Target, the IIA subunit of a glucose-subfamily phosphotransferase system (PTS) from Eubacteriales: MFHFGRKKSEPARVVATQTGKAVALSDVPDEAFAQKMLGDGVAILPSEGTVVSPVEGEIVEVLDSLHAYGIHTKDGLDILVHIGINTVELKGEGFKAFVKVGDQVKAGDKLAEVDLALLKEKGFPAYTPIIITNSDAVKSMETTLGDTKAGETVVLTYQV

Starting binder, a 63-residue minibinder: MKIFRILKYMKKKGIKSIDVLETLFIIFKRLSKNESEKEKFKELLISASPDNKEKVKELIKKL

Computed backbone of the complex, before any changes:
């Protein structure tokens, strides 16, 4: 019998995808994200362009424009990291991906690099939702807002 | 399926976000579904996004 790292009684941790500020989803300037239509979670308003995985898991989606990443956790959750708002319209300009579908990642592993100056110049909000798209599978969750350090600051905890 | 209700809501309200369409597609890919549900999703995706026909065609090809 092998052991898992986290005891079942302890909340699972979601760390900040970016250095910046964790804010409520309701602060995201997109009604579908803000009203939790796509799932529950938190958002980062980044101050730096490096984007890391908020969880340990498997990469199950990398969108063609490199602005969104799906991660499947071993406890059965589908986490979406959506970099910026309306950023699909950049068609990959300003984004570099460092992972592909099928990759295993740990919390803090690099997913992408984003040119924040380009987003600002072209008028795209940089708010980055971190959402659990199957949040009905979660018994409880709690967000922690404020200043973040990518891959270090816990911004959300949950129990399944 | 909740995702079908979201697409119908988008059509009713005139919500045209490509980000939302792509996110719903990602969610749908992860769901357990049959061929009838796939066809329903395709119909709703087309119906909700008449102004984004090329993007919808791209997404449908990946199903």
């Amino acid at each position: 019998m092998f052991h898992f790292g986290r005891k079942k009684s302890e909340p699972a941790r979601v760390v900040a995808t970016q250095t910046g500020k964790a804010v409520a989803l309701s602060d995201v300037p997109d009604e579908a994200f803000a009203q939790k239509m796509l799932g529950d979670g938190v958002a980062i308003l980044p101050s730096e362009g490096t984007v890391v995985s908020p969880v340990e898991g498997e990469i199950v989606e990398v969108l063609d424009s490199l602005h969104a990443y799906g991660i499947h956790t071993k406890d059965g959750l589908d986490i979406l990291v959506h970099i910026g708002i309306n950023t699909v319209e950049l068609k990959g300009e300003g984004f570099k991906a460092f992972v592909k579908v099928g990759d295993q990642v740990k919390a803090g592993d690099k997913l992408a690099e984003v040119d924040l100056a380009l987003l600002k110049e072209k008028g795209f909000p940089a708010y980055t939702p971190i959402i659990i798209t199957n949040s009905d599978a979660v018994k409880s969750m709690e967000t922690t807002l404020g200043d973040t350090k990518a891959g270090e600051t816990v911004v959300l905890t949950y129990q399944v | 399926m909740k995702i079908f209700r979201i697409l119908k809501y988008m059509k009713k309200k005139g919500i045209k976000s490509i980000d939302v369409l792509e996110t719903l597609f990602i969610i749908f890919k992860r769901l357990s579904k049959n061929e009838s549900e796939k066809e329903k999703f395709k119909e709703l995706l087309i119906s909700a996004s008449p102004d984004n026909k090329e993007k919808v065609k791209e997404l449908i090809k990946k199903l």

The site combines a face of the target's β-strands with the surrounding loops and short helices. It offers hydrophobic side chains (Ala32, Phe33, Met37, Leu38, Leu63, Leu80, Val88), histidines (His67, His72, His82) and acidic residues (Asp30, Glu61, Asp64, Asp78). The starting binder lays its second helix across this surface, with further contacts from its first and fourth helices.

All structures and effects described here are computed predictions, and none has been verified by experiment. Each candidate is built on and compared with the parent sequence, meaning the best design up to that point. Replacements always refer to binder residues.

## Candidate 1: position 22

Under the Glu22→Leu variant, interaction with the target is predicted to be strongly disfavoured. The binder's Glu22, in the second helix, rests against the target's Leu63 and Val88 and hydrogen-bonds to His67. Leucine might suit the hydrophobic neighbours, but it cannot bond to the histidine, and the candidate has no reliable bound arrangement. This suggests that the polar tip helps locate the helix.

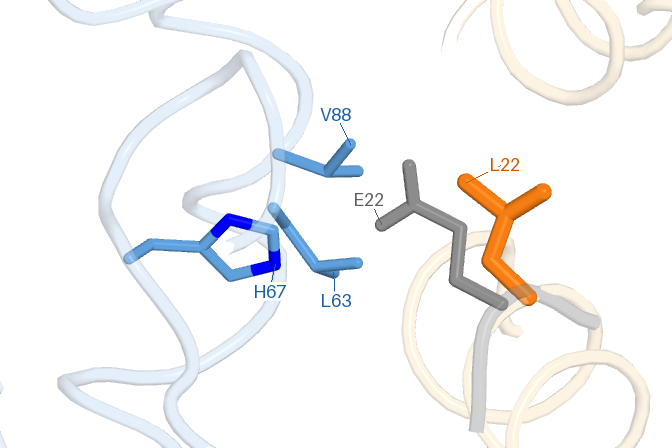
Glu22→Leu beside the target's Leu63, His67 and Val88, with the old side chain in gray, the new one in orange and target residues in blue. Throughout, dashed lines are the polar contacts of just the one model drawn; the text follows the consensus of the predictions, so the two can differ.

## Candidate 2: position 20

The predicted effect of Val20→Leu on binding is neutral. Both side chains sit against the target's Ala32 and Leu38 from the second helix. This hydrophobic patch apparently has room for the extra carbon but offers it no new partner, so the parent sequence keeps valine.

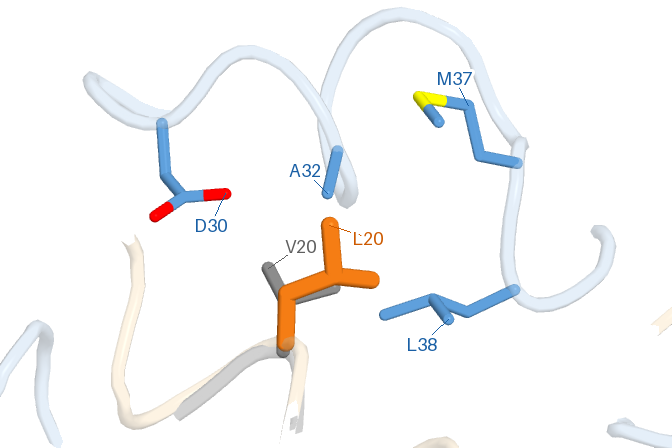
Val20→Leu with the target's Asp30, Ala32, Met37 and Leu38.

## Candidate 3: position 20

With Val20→Arg in place, modelled binding is much weaker than for the parent sequence. Arginine forms a salt bridge with the target's Asp30 and still touches Ala32, but gives up Leu38.

Along the same helix, the binder's Asp19 stops packing against His82, its Glu22 loses the hydrogen bond to His67, and its Thr23 leaves Leu80. The long, charged side chain seems to unseat the helix, at a cost the salt bridge does not repay.

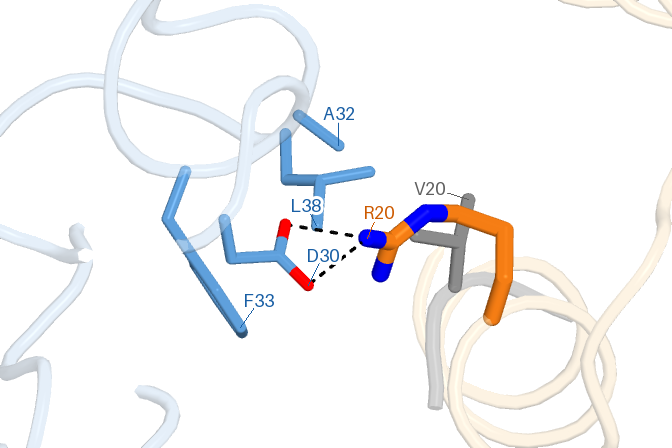
Val20→Arg with the target's Asp30, Ala32, Phe33 and Leu38.

## Candidate 4: positions 2, 22, 26 and 30

Taken together, Lys2→Glu/Glu22→Met/Ile26→Arg/Arg30→Tyr appear in the model to disfavour binding heavily. No dependable placement on the target emerges.

In the parent sequence, Lys2 only grazes the target's Met37, while Ile26 lies against Glu61 and Leu63. The binder's Arg30 rests on Val60, hydrogen-bonds to His72 and forms a salt bridge with Asp78. Tyrosine cannot supply that charge, methionine lacks the carboxylate of Glu22, and arginine puts a charge at a hydrophobic contact. Any of these could contribute.

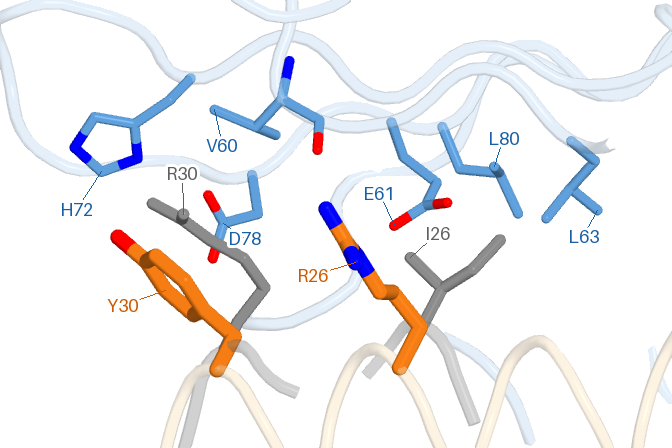
Ile26→Arg/Arg30→Tyr laid onto the parent sequence's pose, with the target's Val60, Glu61, Leu63, His72, Asp78 and Leu80.

## Candidate 5: position 62

With Lys62→Ile, the predicted affinity of the binder for the target falls. Lys62, near the end of the fourth helix, forms a salt bridge with the target's Asp64, whereas isoleucine makes no lasting contact. The charge pair seems useful even though it lies away from the main binding helix.

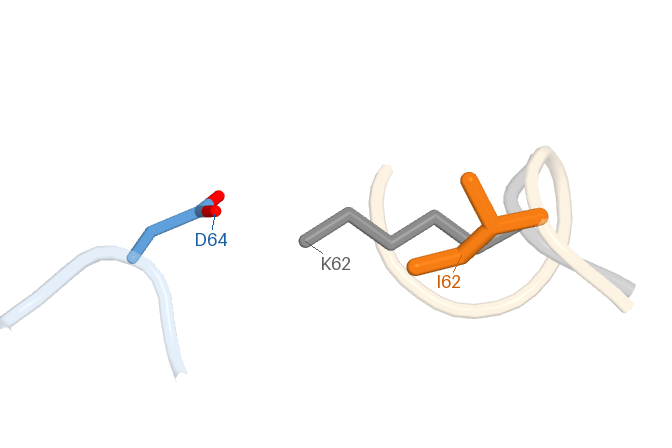
Lys62→Ile with the target's Asp64.

## Candidate 6: positions 15, 18, 22 and 30

Under the Ile15→Lys/Ile18→Leu/Glu22→Ala/Arg30→His variant, interaction with the target is expected to be strongly disfavoured. The model finds no convincing complex.

The parent's Ile15, in a loop, brushes the target's Glu31, and its Ile18 sits against Val88. Alanine at 22 removes the bond to His67, and histidine at 30, shorter than arginine and mostly uncharged, is a poor partner for Asp78. These polar losses are plausible causes, although the replacements cannot be judged separately.

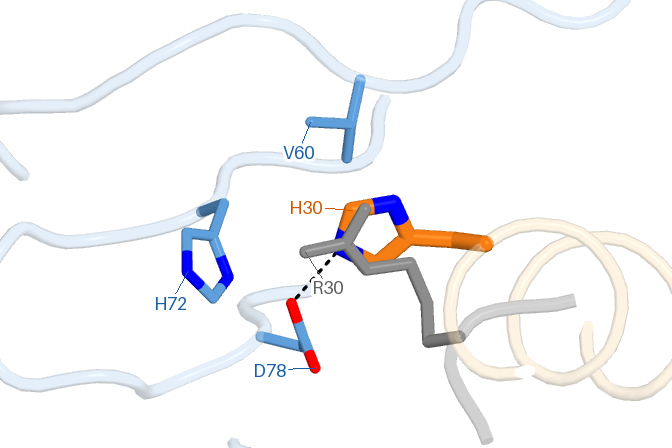
Arg30→His with the target's Val60, His72 and Asp78.

## Candidate 7: position 22

The computed effect of Glu22→Gln on binding is strongly negative. Glutamine has nearly the same shape as glutamate and can form hydrogen bonds, yet the binder no longer docks reliably. Together with the leucine result, this suggests that the spot beside the target's His67 needs a carboxylate, which is a stronger hydrogen-bond acceptor than an amide.

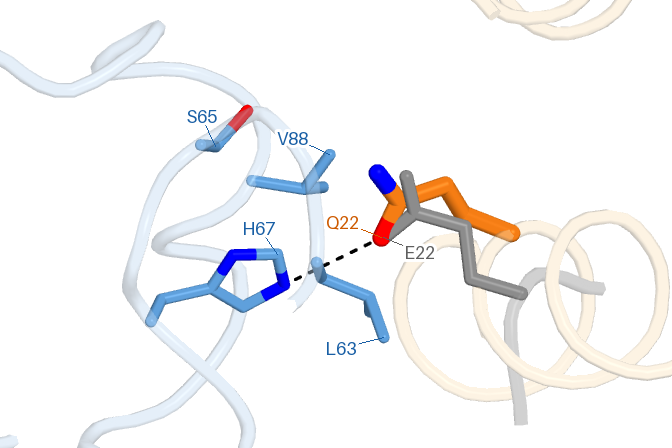
Glu22→Gln with the target's Leu63, Ser65, His67 and Val88.

## Candidate 8: position 25

With Phe25→Tyr in place, predicted binding is stronger than for the parent sequence. Position 25 is in the second helix, but neither ring keeps a steady contact with the target. The only new feature brings the binder's Glu58 near the target's Asp64, a like-charge pairing that would not be expected to help. The contacts therefore do not explain the gain. This candidate becomes the parent sequence.

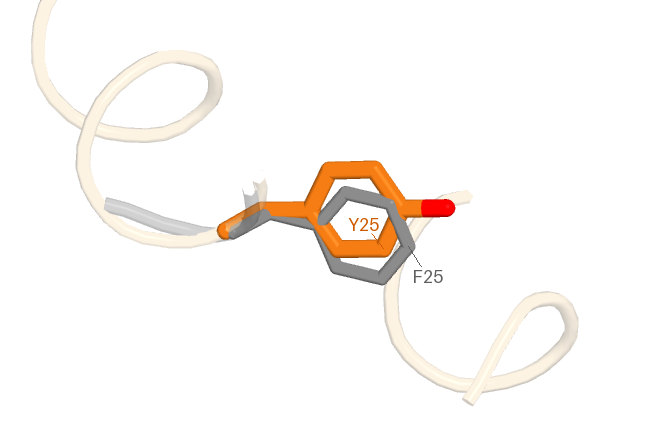
Phe25→Tyr, with no target residue near enough to be drawn.

## Candidate 9: positions 13, 26, 30 and 62

As a set, Lys13→Glu/Ile26→Val/Arg30→Glu/Lys62→Leu appear in the model to disfavour binding sharply. The binder has no well-defined position on the target.

Lys13, in the first helix, has no regular partner to lose. Valine at 26 offers less surface to the target's Glu61 and Leu63, glutamate at 30 would face the like charge of Asp78, and leucine at 62 cannot pair with Asp64. Removing salt bridges from such an acidic site is a likely, though not isolated, cause.

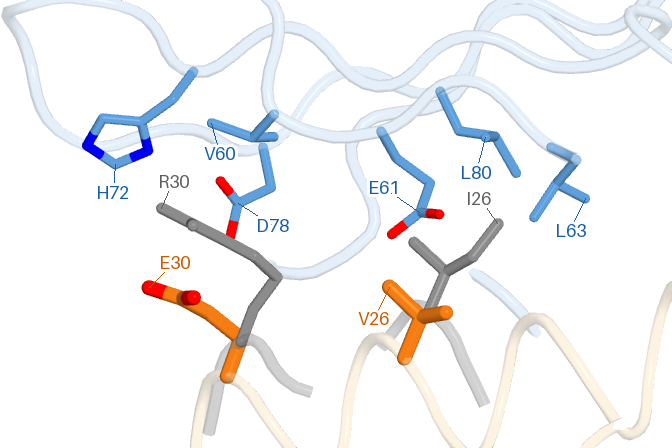
Ile26→Val/Arg30→Glu superimposed on the parent sequence's pose, with the target's Val60, Glu61, Leu63, His72, Asp78 and Leu80.

## Candidate 10: positions 9, 13, 19 and 30

With Tyr9→Trp/Lys13→Ile/Asp19→Leu/Arg30→Ile, the modelled affinity falls steeply. Again no trustworthy complex forms.

In the parent sequence, Tyr9 leans on the target's Met37, and Asp19 hydrogen-bonds to His82 and to the backbone of Asn86. Hydrocarbon side chains at 19 and 30 would strip polar attachments from both ends of the second helix. That could account for the result, but the bulkier tryptophan or the change at 13 may also play a part.

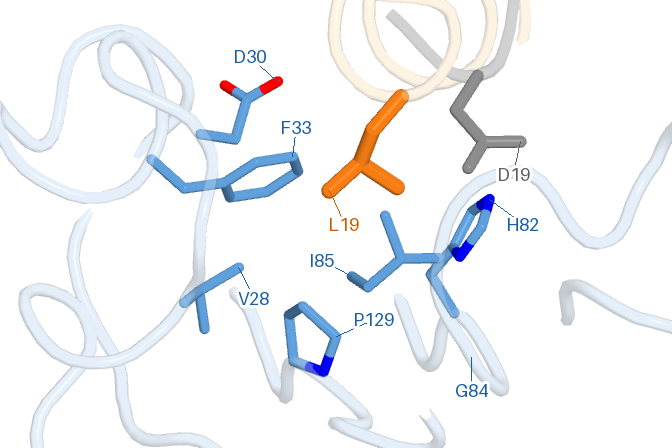
Asp19→Leu among target residues including Asp30, Phe33, His82, Gly84 and Ile85.

## Candidate 11: position 22

Under the Glu22→Asp variant, interaction with the target is predicted to be strongly disfavoured. Aspartate nevertheless keeps the contacts with the target's Leu63 and Val88 and the hydrogen bond to His67.

Elsewhere, the binder's Ser17 gains a hydrogen bond to Asp30, its Asp19 meets Ile85 and its Tyr25 meets Leu63. Its Ile27 loses touch with Leu38, and its Glu58 moves away from Asp64. The shorter side chain may force the helix to shift, but these contacts do not explain so large a drop.

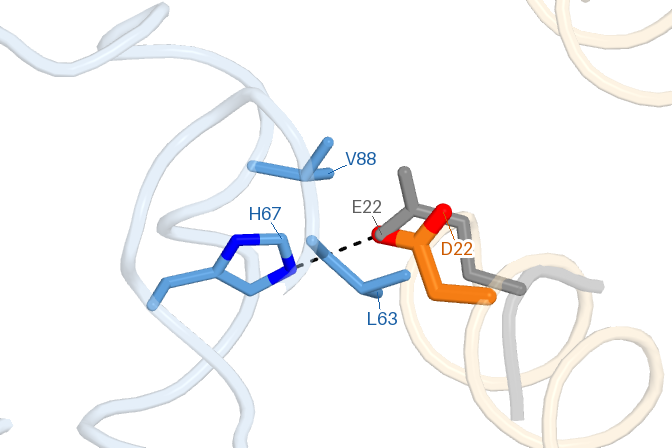
Glu22→Asp with the target's Leu63, His67 and Val88.

## Candidate 12: position 6

The expected effect of Ile6→Val on binding is negative. From the first helix, isoleucine sits against the target's Met37, which the shorter valine hardly reaches. The binder's Glu58 also leaves the vicinity of Asp64, but reduced hydrophobic cover for the methionine is the likelier cause.

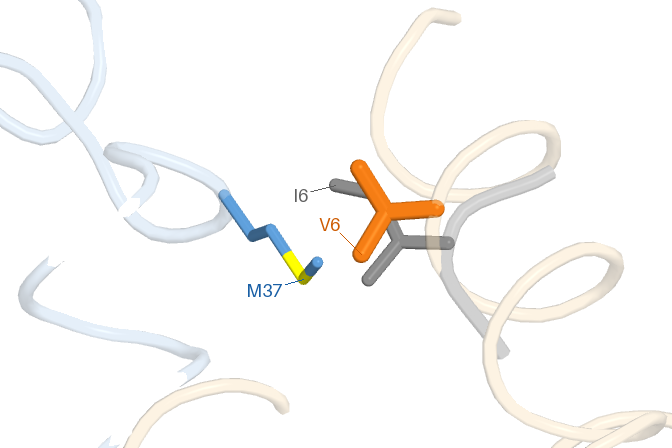
Ile6→Val with the target's Met37.

## Candidate 13: positions 9, 15, 17 and 19

With Tyr9→Trp/Ile15→Leu/Ser17→Gly/Asp19→Asn in place, computed binding is far weaker than for the parent sequence. The model cannot place this binder with any certainty.

The parent's loop residues touch the target only lightly, Ile15 at Glu31 and Ser17 at Asp30 and Asn86. Glycine could loosen this loop, tryptophan could crowd Met37, and asparagine alters the hydrogen bonding available to His82. The result does not distinguish among these possibilities.

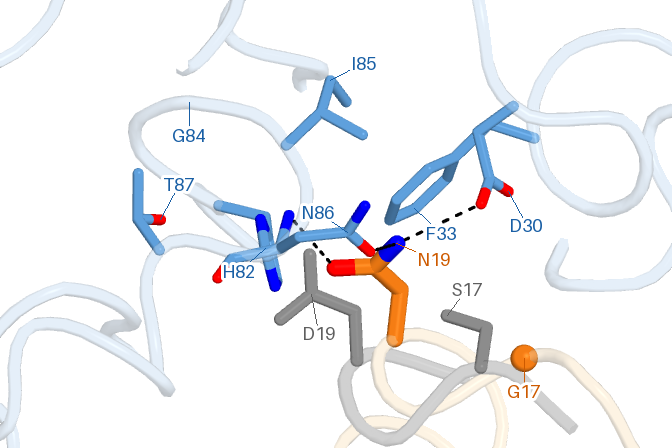
Ser17→Gly/Asp19→Asn among target residues including Asp30, Phe33, His82, Ile85 and Asn86.

## Candidate 14: positions 10, 22, 23 and 47

Taken together, Met10→Ile/Glu22→Asp/Thr23→Ala/Ser47→Glu appear in the model to favour binding. Ile10 settles against the target's Met37, which the binder's methionine only skimmed. Asp22 keeps Leu63 and the bond to His67 but loses Val88, while Ala23 keeps Leu38 but loses Leu80. Position 47, in the third helix, has no steady partner before or after. In the loop, the binder's Ile15 now packs against Glu31 and Met37, and its Ser17 hydrogen-bonds to Asp30.

Glu22→Asp alone is strongly unfavourable in the predictions, so its neighbours evidently matter. A smaller residue at 23 may let the helix sit close enough to suit the shorter acid, though no single replacement can be credited. The whole set passes into the parent sequence.

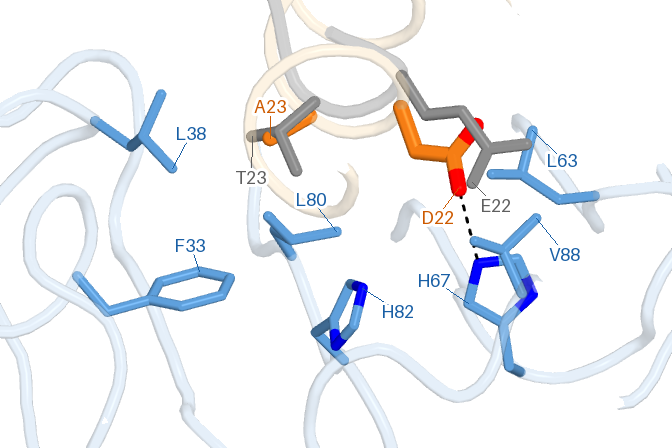
Glu22→Asp/Thr23→Ala among target residues including Leu38, Leu63, His67, Leu80, His82 and Val88.

## Candidate 15: position 6

With Ile6→Leu, the predicted affinity stays about where it was. Leucine reaches the target's Met37 as isoleucine does. Set beside the valine result, this suggests that size matters more here than branching. The parent sequence retains isoleucine.

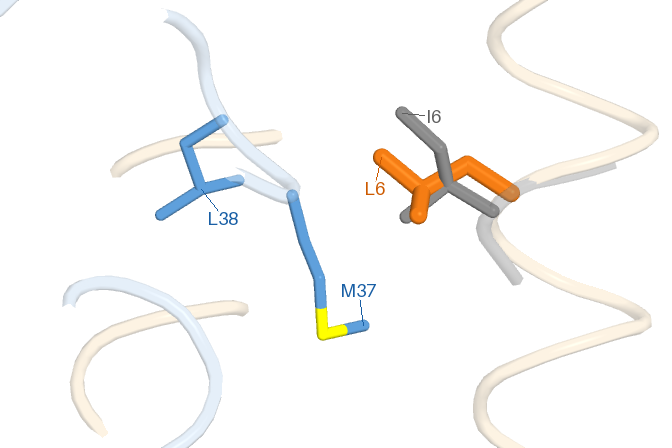
Ile6→Leu with the target's Met37 and Leu38.

## Candidate 16: positions 19 and 52

Under the Asp19→Asn/Asn52→His variant, interaction with the target is predicted to be favoured. In the parent sequence, Asp19 lies close to the target's Asp30, so like charges face each other. Asparagine turns that encounter into a hydrogen bond. It keeps the packing against Phe33, His82 and Ile85 and the bond to the backbone of Asn86, and adds one to that residue's side chain.

Position 19 no longer hydrogen-bonds to His82, but the binder's Asp22 takes over that role and packs against His67 and His82. Its Ile6 loses contact with Met37. Loop position 52 has no steady target contact in either form, so Asn19 is the likelier source of the gain, although it is not tested alone. Its presence in candidate 13 suggests that the benefit depends on context. Both replacements are carried forward.

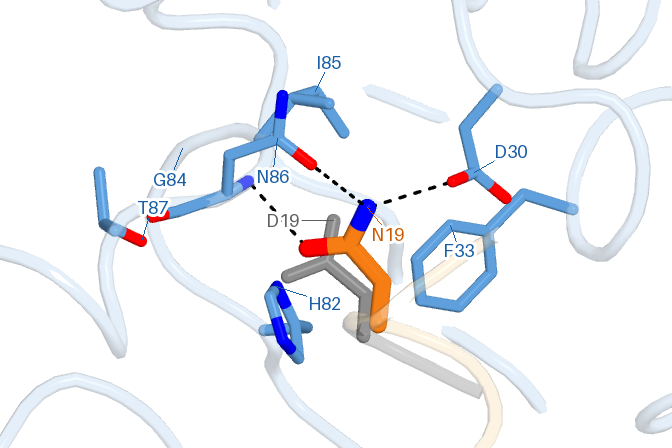
Asp19→Asn among target residues including Asp30, Phe33, His82, Ile85 and Asn86.

## Resulting design

Candidate 16 is the best design overall: MKIFRILKYIKKKGIKSINVLDALYIIFKRLSKNESEKEKFKELLIEASPDHKEKVKELIKKL

It carries Met10→Ile/Asp19→Asn/Glu22→Asp/Thr23→Ala/Phe25→Tyr/Ser47→Glu/Asn52→His. Its predicted binding is far better than that of the starting binder, and the interface is modelled with confidence.

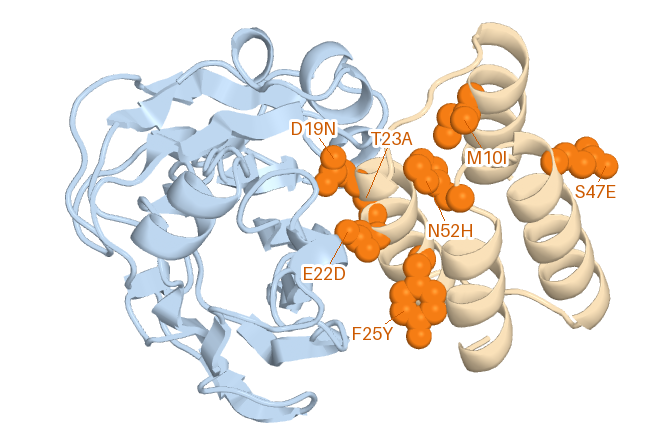
The final complex, with the target in pale blue, the binder in pale orange and side chains that differ from the start as orange spheres.

## What the target wants

The predictions favour a binder whose second helix carries the interface through well-matched polar groups. Position 22 calls for a carboxylate facing the target's His67. Glutamate suits the starting context, while aspartate succeeds only in designs that also carry Ile10, Ala23 and Glu47. In that setting, a neutral amide at 19 suits the target's Asp30 and Asn86.

Hydrophobic residues fill the spaces between. The binder's Val20 (leucine also fits), Ala23 and Leu24 meet the target's Leu38, its Tyr25 and Ile26 meet Leu63, and its Ile18 meets Val88. The binder's Tyr9, Ile10 and Ile15 cover Met37.

Positive charges answer the target's acids: the binder's Lys2 pairs with Asp136, Lys29 with Glu61, Arg30 with Asp78 and Lys62 with Asp64. Only Lys62 is tested alone, but every candidate that replaces Arg30 fares much worse in the model.

The predictions argue against a neutral residue at 22, arginine at 20, a hydrophobic residue at 62, and shortening Ile6 while it supports Met37. They also favour judging neighbouring replacements together, since a side chain that fares poorly alone can belong to a better combination.